# Shaping a minibinder for a putative acyl-CoA thioester hydrolase

Let's begin with a phenylalanine. It sits between an arginine and a leucine on a strand of our target, a putative acyl-CoA thioester hydrolase, near a helix that mixes small side chains with large aromatic ones. What should a 91-residue minibinder offer such a surface?

Here is the target: MPGKQHEVNFRFLAQPTDVNFGGKVHGGMVMKWIDQAGYACAVAWSGAYCVTASVSGIQFVKPILIGDMVTVRARLIHTGRSSMHMAVDVLARDLRSDEHRLATSCVMVFVALDAPEGKPTPVPTWQPRDDHERLLQEQAMKLMNLSKEMEQLVDAHVAEGV

And here is the starting binder: SEQESARPAVAVLPKGDSLSDEEYDSVSRAIFLLAQGAVEGDEETAKESAELISAAYSKMSPEQRESLKNFLAAFAKRSEHVRKLLEEAER

Folding the sequences together gives this model.
Amino acid sequence: MPGKQHEVNFRFLAQPTDVNFGGKVHGGMVMKWIDQAGYACAVAWSGAYCVTASVSGIQFVKPILIGDMVTVRARLIHTGRSSMHMAVDVLARDLRSDEHRLATSCVMVFVALDAPEGKPTPVPTWQPRDDHERLLQEQAMKLMNLSKEMEQLVDAHVAEGV
Amino acid sequence: SEQESARPAVAVLPKGDSLSDEEYDSVSRAIFLLAQGAVEGDEETAKESAELISAAYSKMSPEQRESLKNFLAAFAKRSEHVRKLLEEAER
Repeated sequence: MPGKQHEVNFRFLAQPTDVNFGGKVHGGMVMKWIDQAGYACAVAWSGAYCVTASVSGIQFVKPILIGDMVTVRARLIHTGRSSMHMAVDVLARDLRSDEHRLATSCVMVFVALDAPEGKPTPVPTWQPRDDHERLLQEQAMKLMNLSKEMEQLVDAHVAEGV
Repeated sequence: SEQESARPAVAVLPKGDSLSDEEYDSVSRAIFLLAQGAVEGDEETAKESAELISAAYSKMSPEQRESLKNFLAAFAKRSEHVRKLLEEAER
């Protein structure tokens, strides 16, 4: 239901088909998991068809191994008119341990559309509900501002370097 | 912190004792694929995923069933398979 679910968590075991050489989950597979979880959260919040607009600040911190319990957590941290900003984290845990490792983190932006090839459509406004969520939003907003500055520098470089 | 249990589902499929690890992994991936299939109009993926979830539904805890229903409600307008699964869940 729109405006009701601002977080999703997907939990599953990392399988042999997810890994590359050395028994570690391939970075491309992790990025696919991140996109799918962010997408699912964006659709759950907006009730609309969504597209990925950007991925910022991706950090591959620790490896994910075959047989780890993987948690892919997507959390809404900011809404624009038709956009949804998601903090996406990938946690990994050996099944014999209670300790979760932060394996990967990033911020993603999704835009809600009124149809698959349609126009941007409004989304419900999200407000942080406690001090923890406010802190996460503040940190993500700083990352988004830095990412926007980087995009401007890249755009200028490409335009002038042609 | 006890009021936090009444918030919208934090995990799509909460970990519990009702499903084996293999069943949990299979169902969690099926929920992933059902959501994607519903939005992209991939009928075959949505159907196969919904069937996997349906087959495990009776083994799910009440907590797992509630989280699943809350999540899938957002996809009901896009997929007949999601609507059918939600109707089964309300019986």

Every structure and binding effect we discuss is computed, and none is measured. Each variant makes one replacement in the parent, the best design so far. At the outset, the model cannot place the binder reliably on the target.

## Asp21Glu

Asp21Glu, in the binder's first helix, leaves predicted binding about the same. The side chain grows by a methylene and keeps its charge. Neither version has a dependable position on the target, so we have no contacts to interpret, and we keep the starting design.

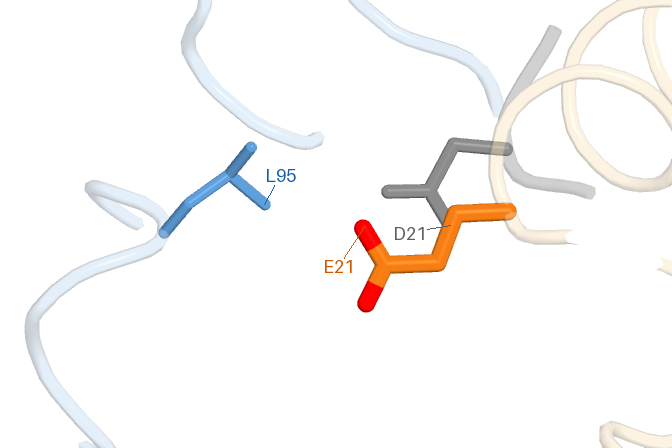
Asp21Glu is shown with target Leu95, the old side chain in gray, the new one in orange and the target in blue. Dashes in these pictures mark polar contacts in a single prediction; the description keeps to bonds found in a majority of the models.

## Tyr24Gln

With Tyr24Gln, in the same helix, the prediction is essentially level. Trading an aromatic ring for an amide leaves the binder's placement just as uncertain, so we learn little about this position. The parent stays.

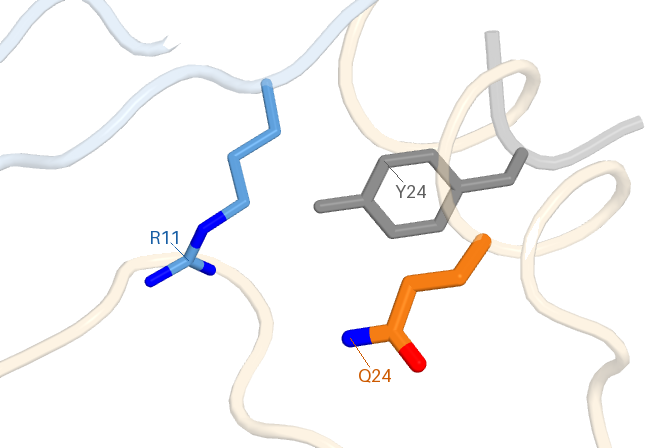
Tyr24Gln appears with target Arg11.

## Arg78Phe

Arg78Phe, in the third helix, makes the design far more likely to bind, by the model. We now have a defined complex, with the new ring resting against target Val43, Ala48 and Tyr49, where a helix gives way to a loop. This largely nonpolar patch presumably suits phenylalanine better than arginine, whose charge is costly to bury. This variant becomes the parent.

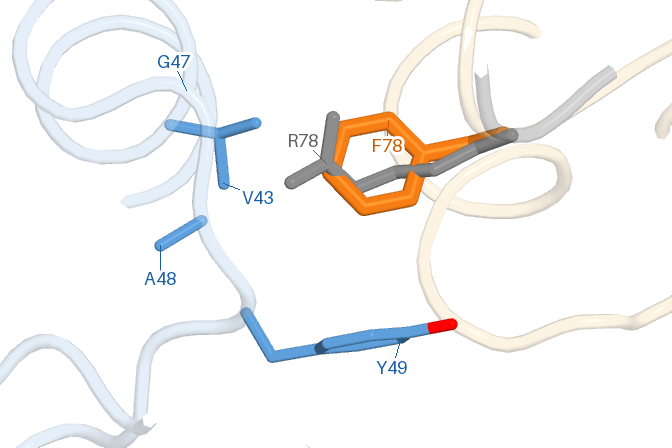
Arg78Phe is drawn with target Val43, Gly47, Ala48 and Tyr49.

## Ala35Phe

Ala35Phe, in the first helix, comes out behind in the prediction. The alanine only grazes target Ala40, whereas the ring lies against Gln36, Tyr39 and Ala40 of the target helix. But notice that binder Ala11 loses its contact with target Asn9. Perhaps the added bulk shifts the binder and loosens its fit along the strand. We keep alanine.

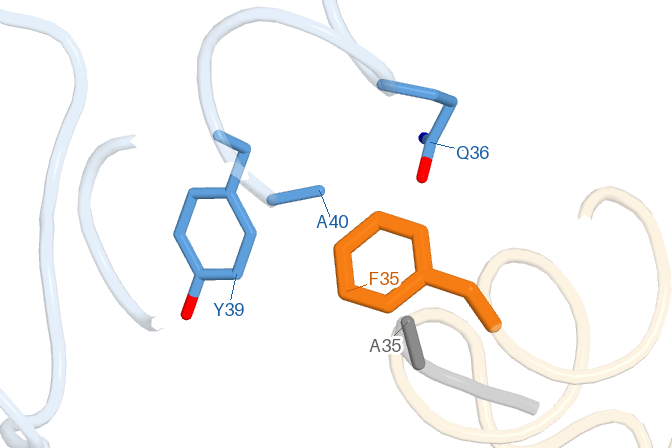
Ala35Phe is shown with target Gln36, Tyr39 and Ala40.

## Phe32Met

With Phe32Met, predicted affinity rises. From the first helix, the phenylalanine touches target Phe10, Phe12, Trp33, Gln36 and Ala37. Methionine keeps only Phe10, Phe12 and Gln36, still spanning strand and helix. Why should less contact help? One plausible reading is that a flexible, nonpolar chain settles between these elements more easily than a rigid ring. We carry Met32 forward alongside Phe78.

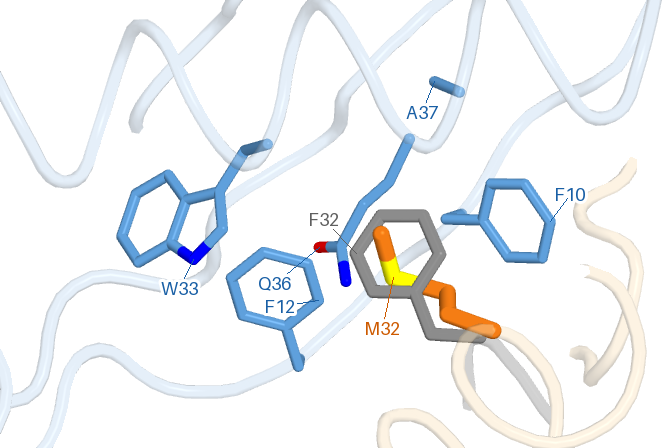
Phe32Met appears with target Phe10, Phe12, Trp33, Gln36 and Ala37.

## Tyr24Ala

Tyr24Ala is expected to reduce affinity. In the parent, the tyrosine leans on target Arg11 and Met69, while alanine scarcely reaches Arg11. Binder Ala11 and Lys15 also lose their respective contacts with those target residues, although binder Ile31 gains one with target Phe10. The ring seems to support this edge of the interface in a way a methyl group cannot, and it stays.

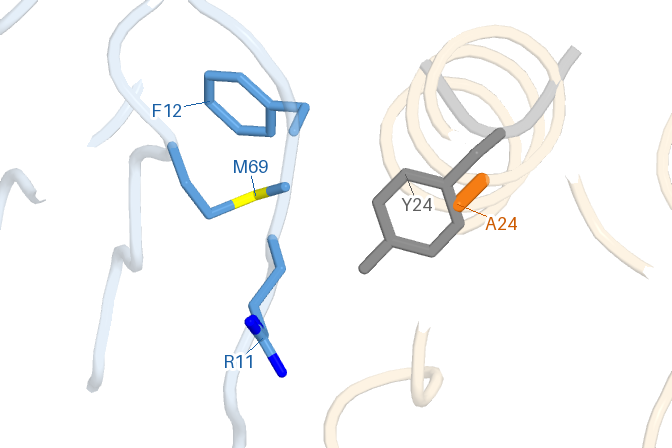
Tyr24Ala is drawn with target Arg11, Phe12 and Met69.

## Leu33Glu

Leu33Glu makes no appreciable difference to predicted affinity. This first-helix leucine only brushes target Gln36; glutamate forms a hydrogen bond to it and a salt bridge with target Lys32. That looks attractive, but polar groups give up interactions with water in order to pair, and here the exchange may roughly cancel. The parent is unchanged.

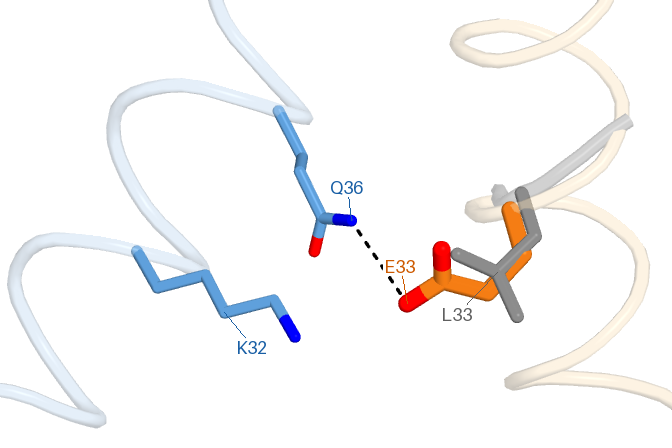
Leu33Glu is shown with target Lys32 and Gln36.

## Ala9Ser

Ala9Ser, in the loop before the first helix, is about as likely to bind as the parent, by the model. Alanine makes a backbone hydrogen bond to target Arg11, while serine has only glancing contact with target Glu7, Asn9 and Arg11. The contacts don't explain why losing that bond costs so little. We stay with alanine.

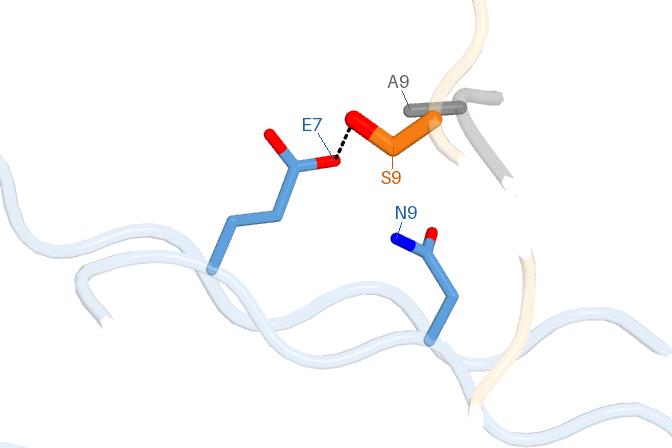
Ala9Ser appears with target Glu7 and Asn9.

## Tyr24Asp

With Tyr24Asp, predicted affinity falls sharply. The tyrosine lies against target Arg11 and Met69; with aspartate, the model no longer settles on a placement for the binder. You might expect an acid to suit a nearby arginine, but this short side chain probably cannot stand in for the ring's broad surface. The parent keeps its tyrosine.

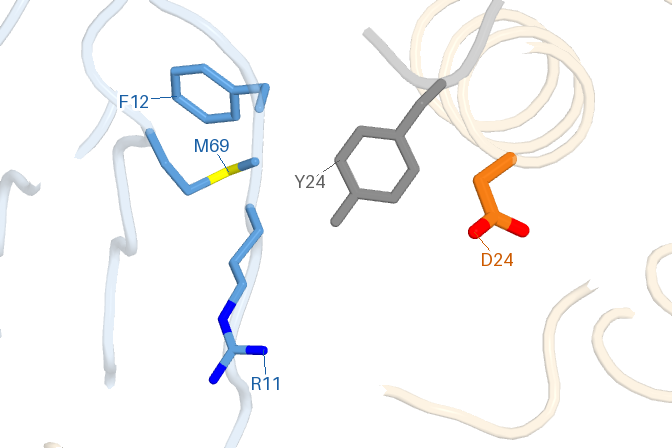
Tyr24Asp is overlaid on the parent's pose, with target Arg11, Phe12 and Met69.

## Phe78Met

Phe78Met is predicted to impair binding. In the current parent, the ring contacts target Val43 and Ala48. Methionine reaches both and Tyr49 too, yet elsewhere binder Tyr24 parts from target Met69. So nonpolar character alone appears insufficient: a flat, rigid ring may seat the third helix better than a flexible chain. We retain Phe78.

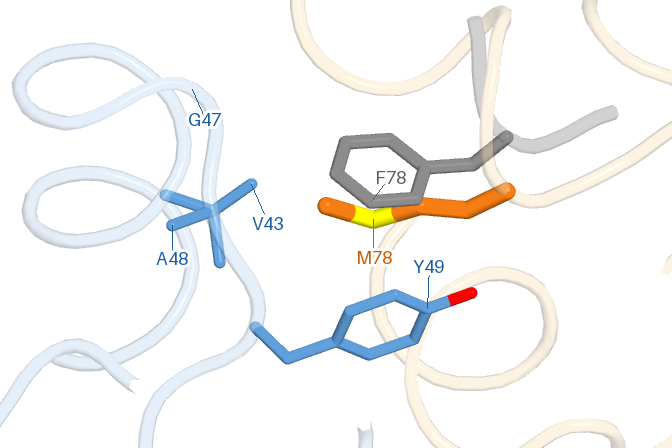
Phe78Met is drawn with target Val43, Gly47, Ala48 and Tyr49.

## Asp25Ser

Asp25Ser, in the first helix, comes out ahead in the prediction. Aspartate hydrogen-bonds to the backbone of target Leu13, and both touches and hydrogen-bonds to Gln15. Serine preserves the backbone bond and nestles against target Phe12 and Leu13.

Now look farther out. Binder Val12 gains contact with target Val8, binder Arg29 with target Gln15, and binder Phe71 with target Gln5. Meanwhile, binder Ala11 and Lys15 let go of target Arg11 and Met69, respectively. A small, neutral hydroxyl may let the helix sit more snugly against the strand. Ser25 joins the parent.

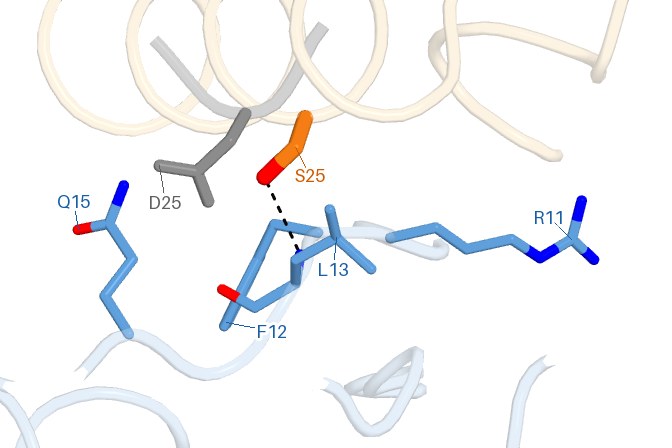
Asp25Ser is shown with target Arg11, Phe12, Leu13 and Gln15.

## Arg29Val

Arg29Val is expected to reduce affinity greatly. One turn along from Ser25, the arginine lies against target Phe12 and Gln15, hydrogen-bonds to the backbone of Leu13 and forms a salt bridge with Asp18. Valine retains only the Phe12 contact, and binder Phe71 loses target Gln5. The likely explanation is that this position needs both reach and a polar, positively charged tip, though this variant cannot separate their contributions. Arginine stays.

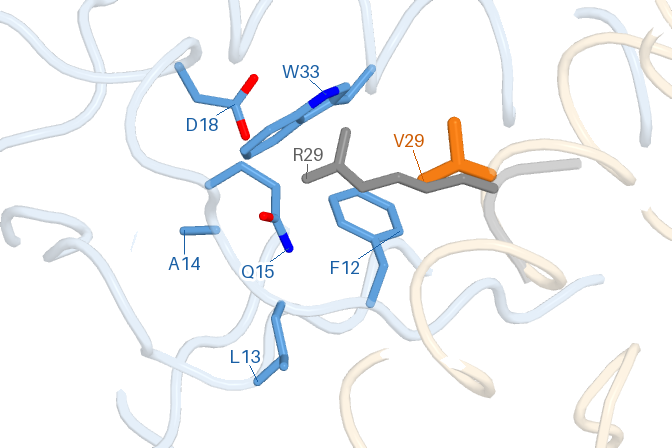
Arg29Val appears with target Phe12, Leu13, Ala14, Gln15, Asp18 and Trp33.

## Arg7Met

Predicted affinity hardly moves with Arg7Met. In the binder's loop, the arginine sits near the like charge of target Arg129. Methionine removes that pairing but finds no lasting contact of its own. Any repulsion may be weak, since water screens charges and loops can move apart. We keep the parent.

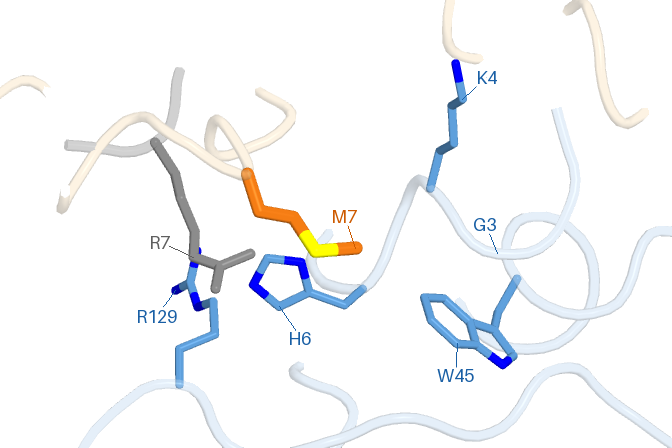
Arg7Met is drawn with the parent overlaid on the variant's pose, alongside target Gly3, Lys4, His6, Trp45 and Arg129.

## Ala74Trp

Ala74Trp makes the design less likely to bind, by the model. From the third helix, alanine meets target Ala44. Tryptophan keeps that contact and extends to target Met1, Lys4 and Gln5, while binder Phe71 loses touch with Gln5. The large ring may disturb a close fit between helices, with little return from a probably mobile chain end. Alanine remains.

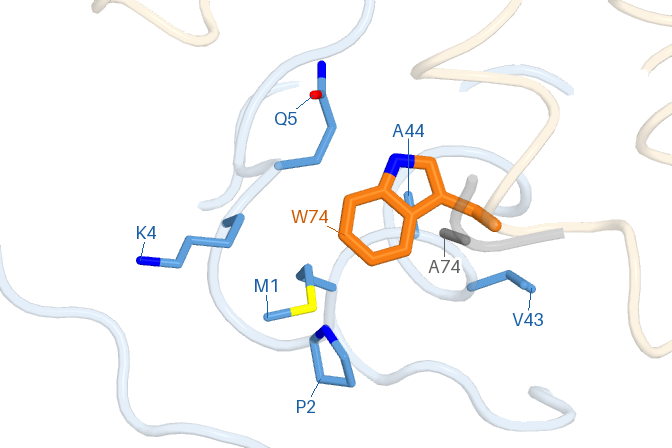
Ala74Trp is shown with target Met1, Pro2, Lys4, Gln5, Val43 and Ala44.

## Tyr24Val

Tyr24Val comes out far behind in the prediction. In this parent, the tyrosine rests against target Arg11; with valine, the binder's placement becomes unreliable. Taken with alanine and aspartate, this suggests that the position needs the ring's reach and surface, whatever the polarity of a shorter substitute. Glutamine's neutral result comes from a design with no defined interface to lose. We leave tyrosine in place.

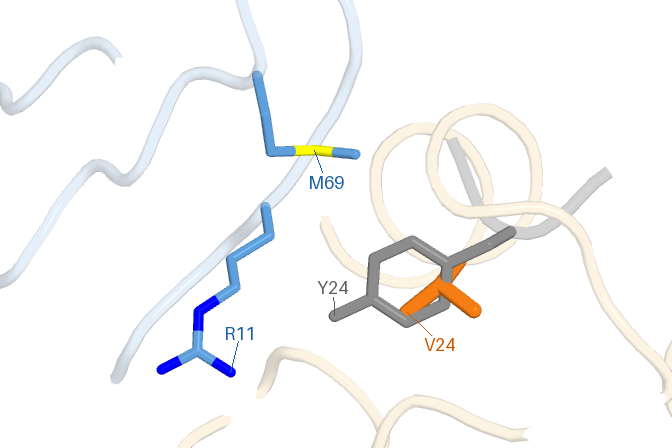
Tyr24Val is overlaid on the parent's pose, with target Arg11 and Met69.

## What this target asks of a binder

The best design combines Arg78Phe, Phe32Met and Asp25Ser. It comes out far ahead of the start in the prediction, with a confidently modelled interface.

Here is its sequence: SEQESARPAVAVLPKGDSLSDEEYSSVSRAIMLLAQGAVEGDEETAKESAELISAAYSKMSPEQRESLKNFLAAFAKFSEHVRKLLEEAER

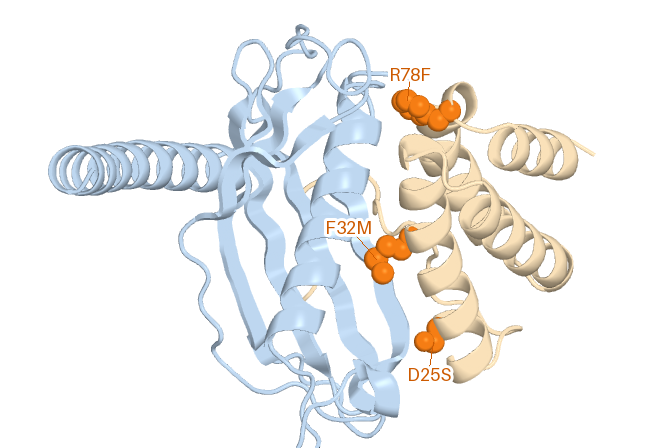
The whole final complex shows the target in pale blue and the binder in pale orange, with side chains that differ from the start as orange spheres.

So what do we take away? Along the target strand, the predictions favor an aromatic ring at binder position 24 against target Arg11, and a small, neutral hydrogen-bonding side chain at 25 for the backbone of target Leu13. At 29 they favor arginine, which reaches that same backbone and target Asp18. Binder Val12 and Ser28 add hydrogen bonds to the strand's backbone, though no variant tests them.

Between strand and helix, the predictions favor flexible methionine at 32, against target Phe10 and Phe12. At 78, beside target Val43 and Ala48, they prefer phenylalanine to either methionine or arginine. Binder Val39, Phe71 and Phe75, also untested, extend the nonpolar cover of the target helix.

Finally, the predictions argue against bulky rings at 35 and 74, and against short side chains at 24 and 29. Adding a salt bridge at 33 or removing a like charge at 7 brings no clear computed gain. Extra contacts are a poor guide by themselves, so judge each side chain together with what happens across the rest of the interface.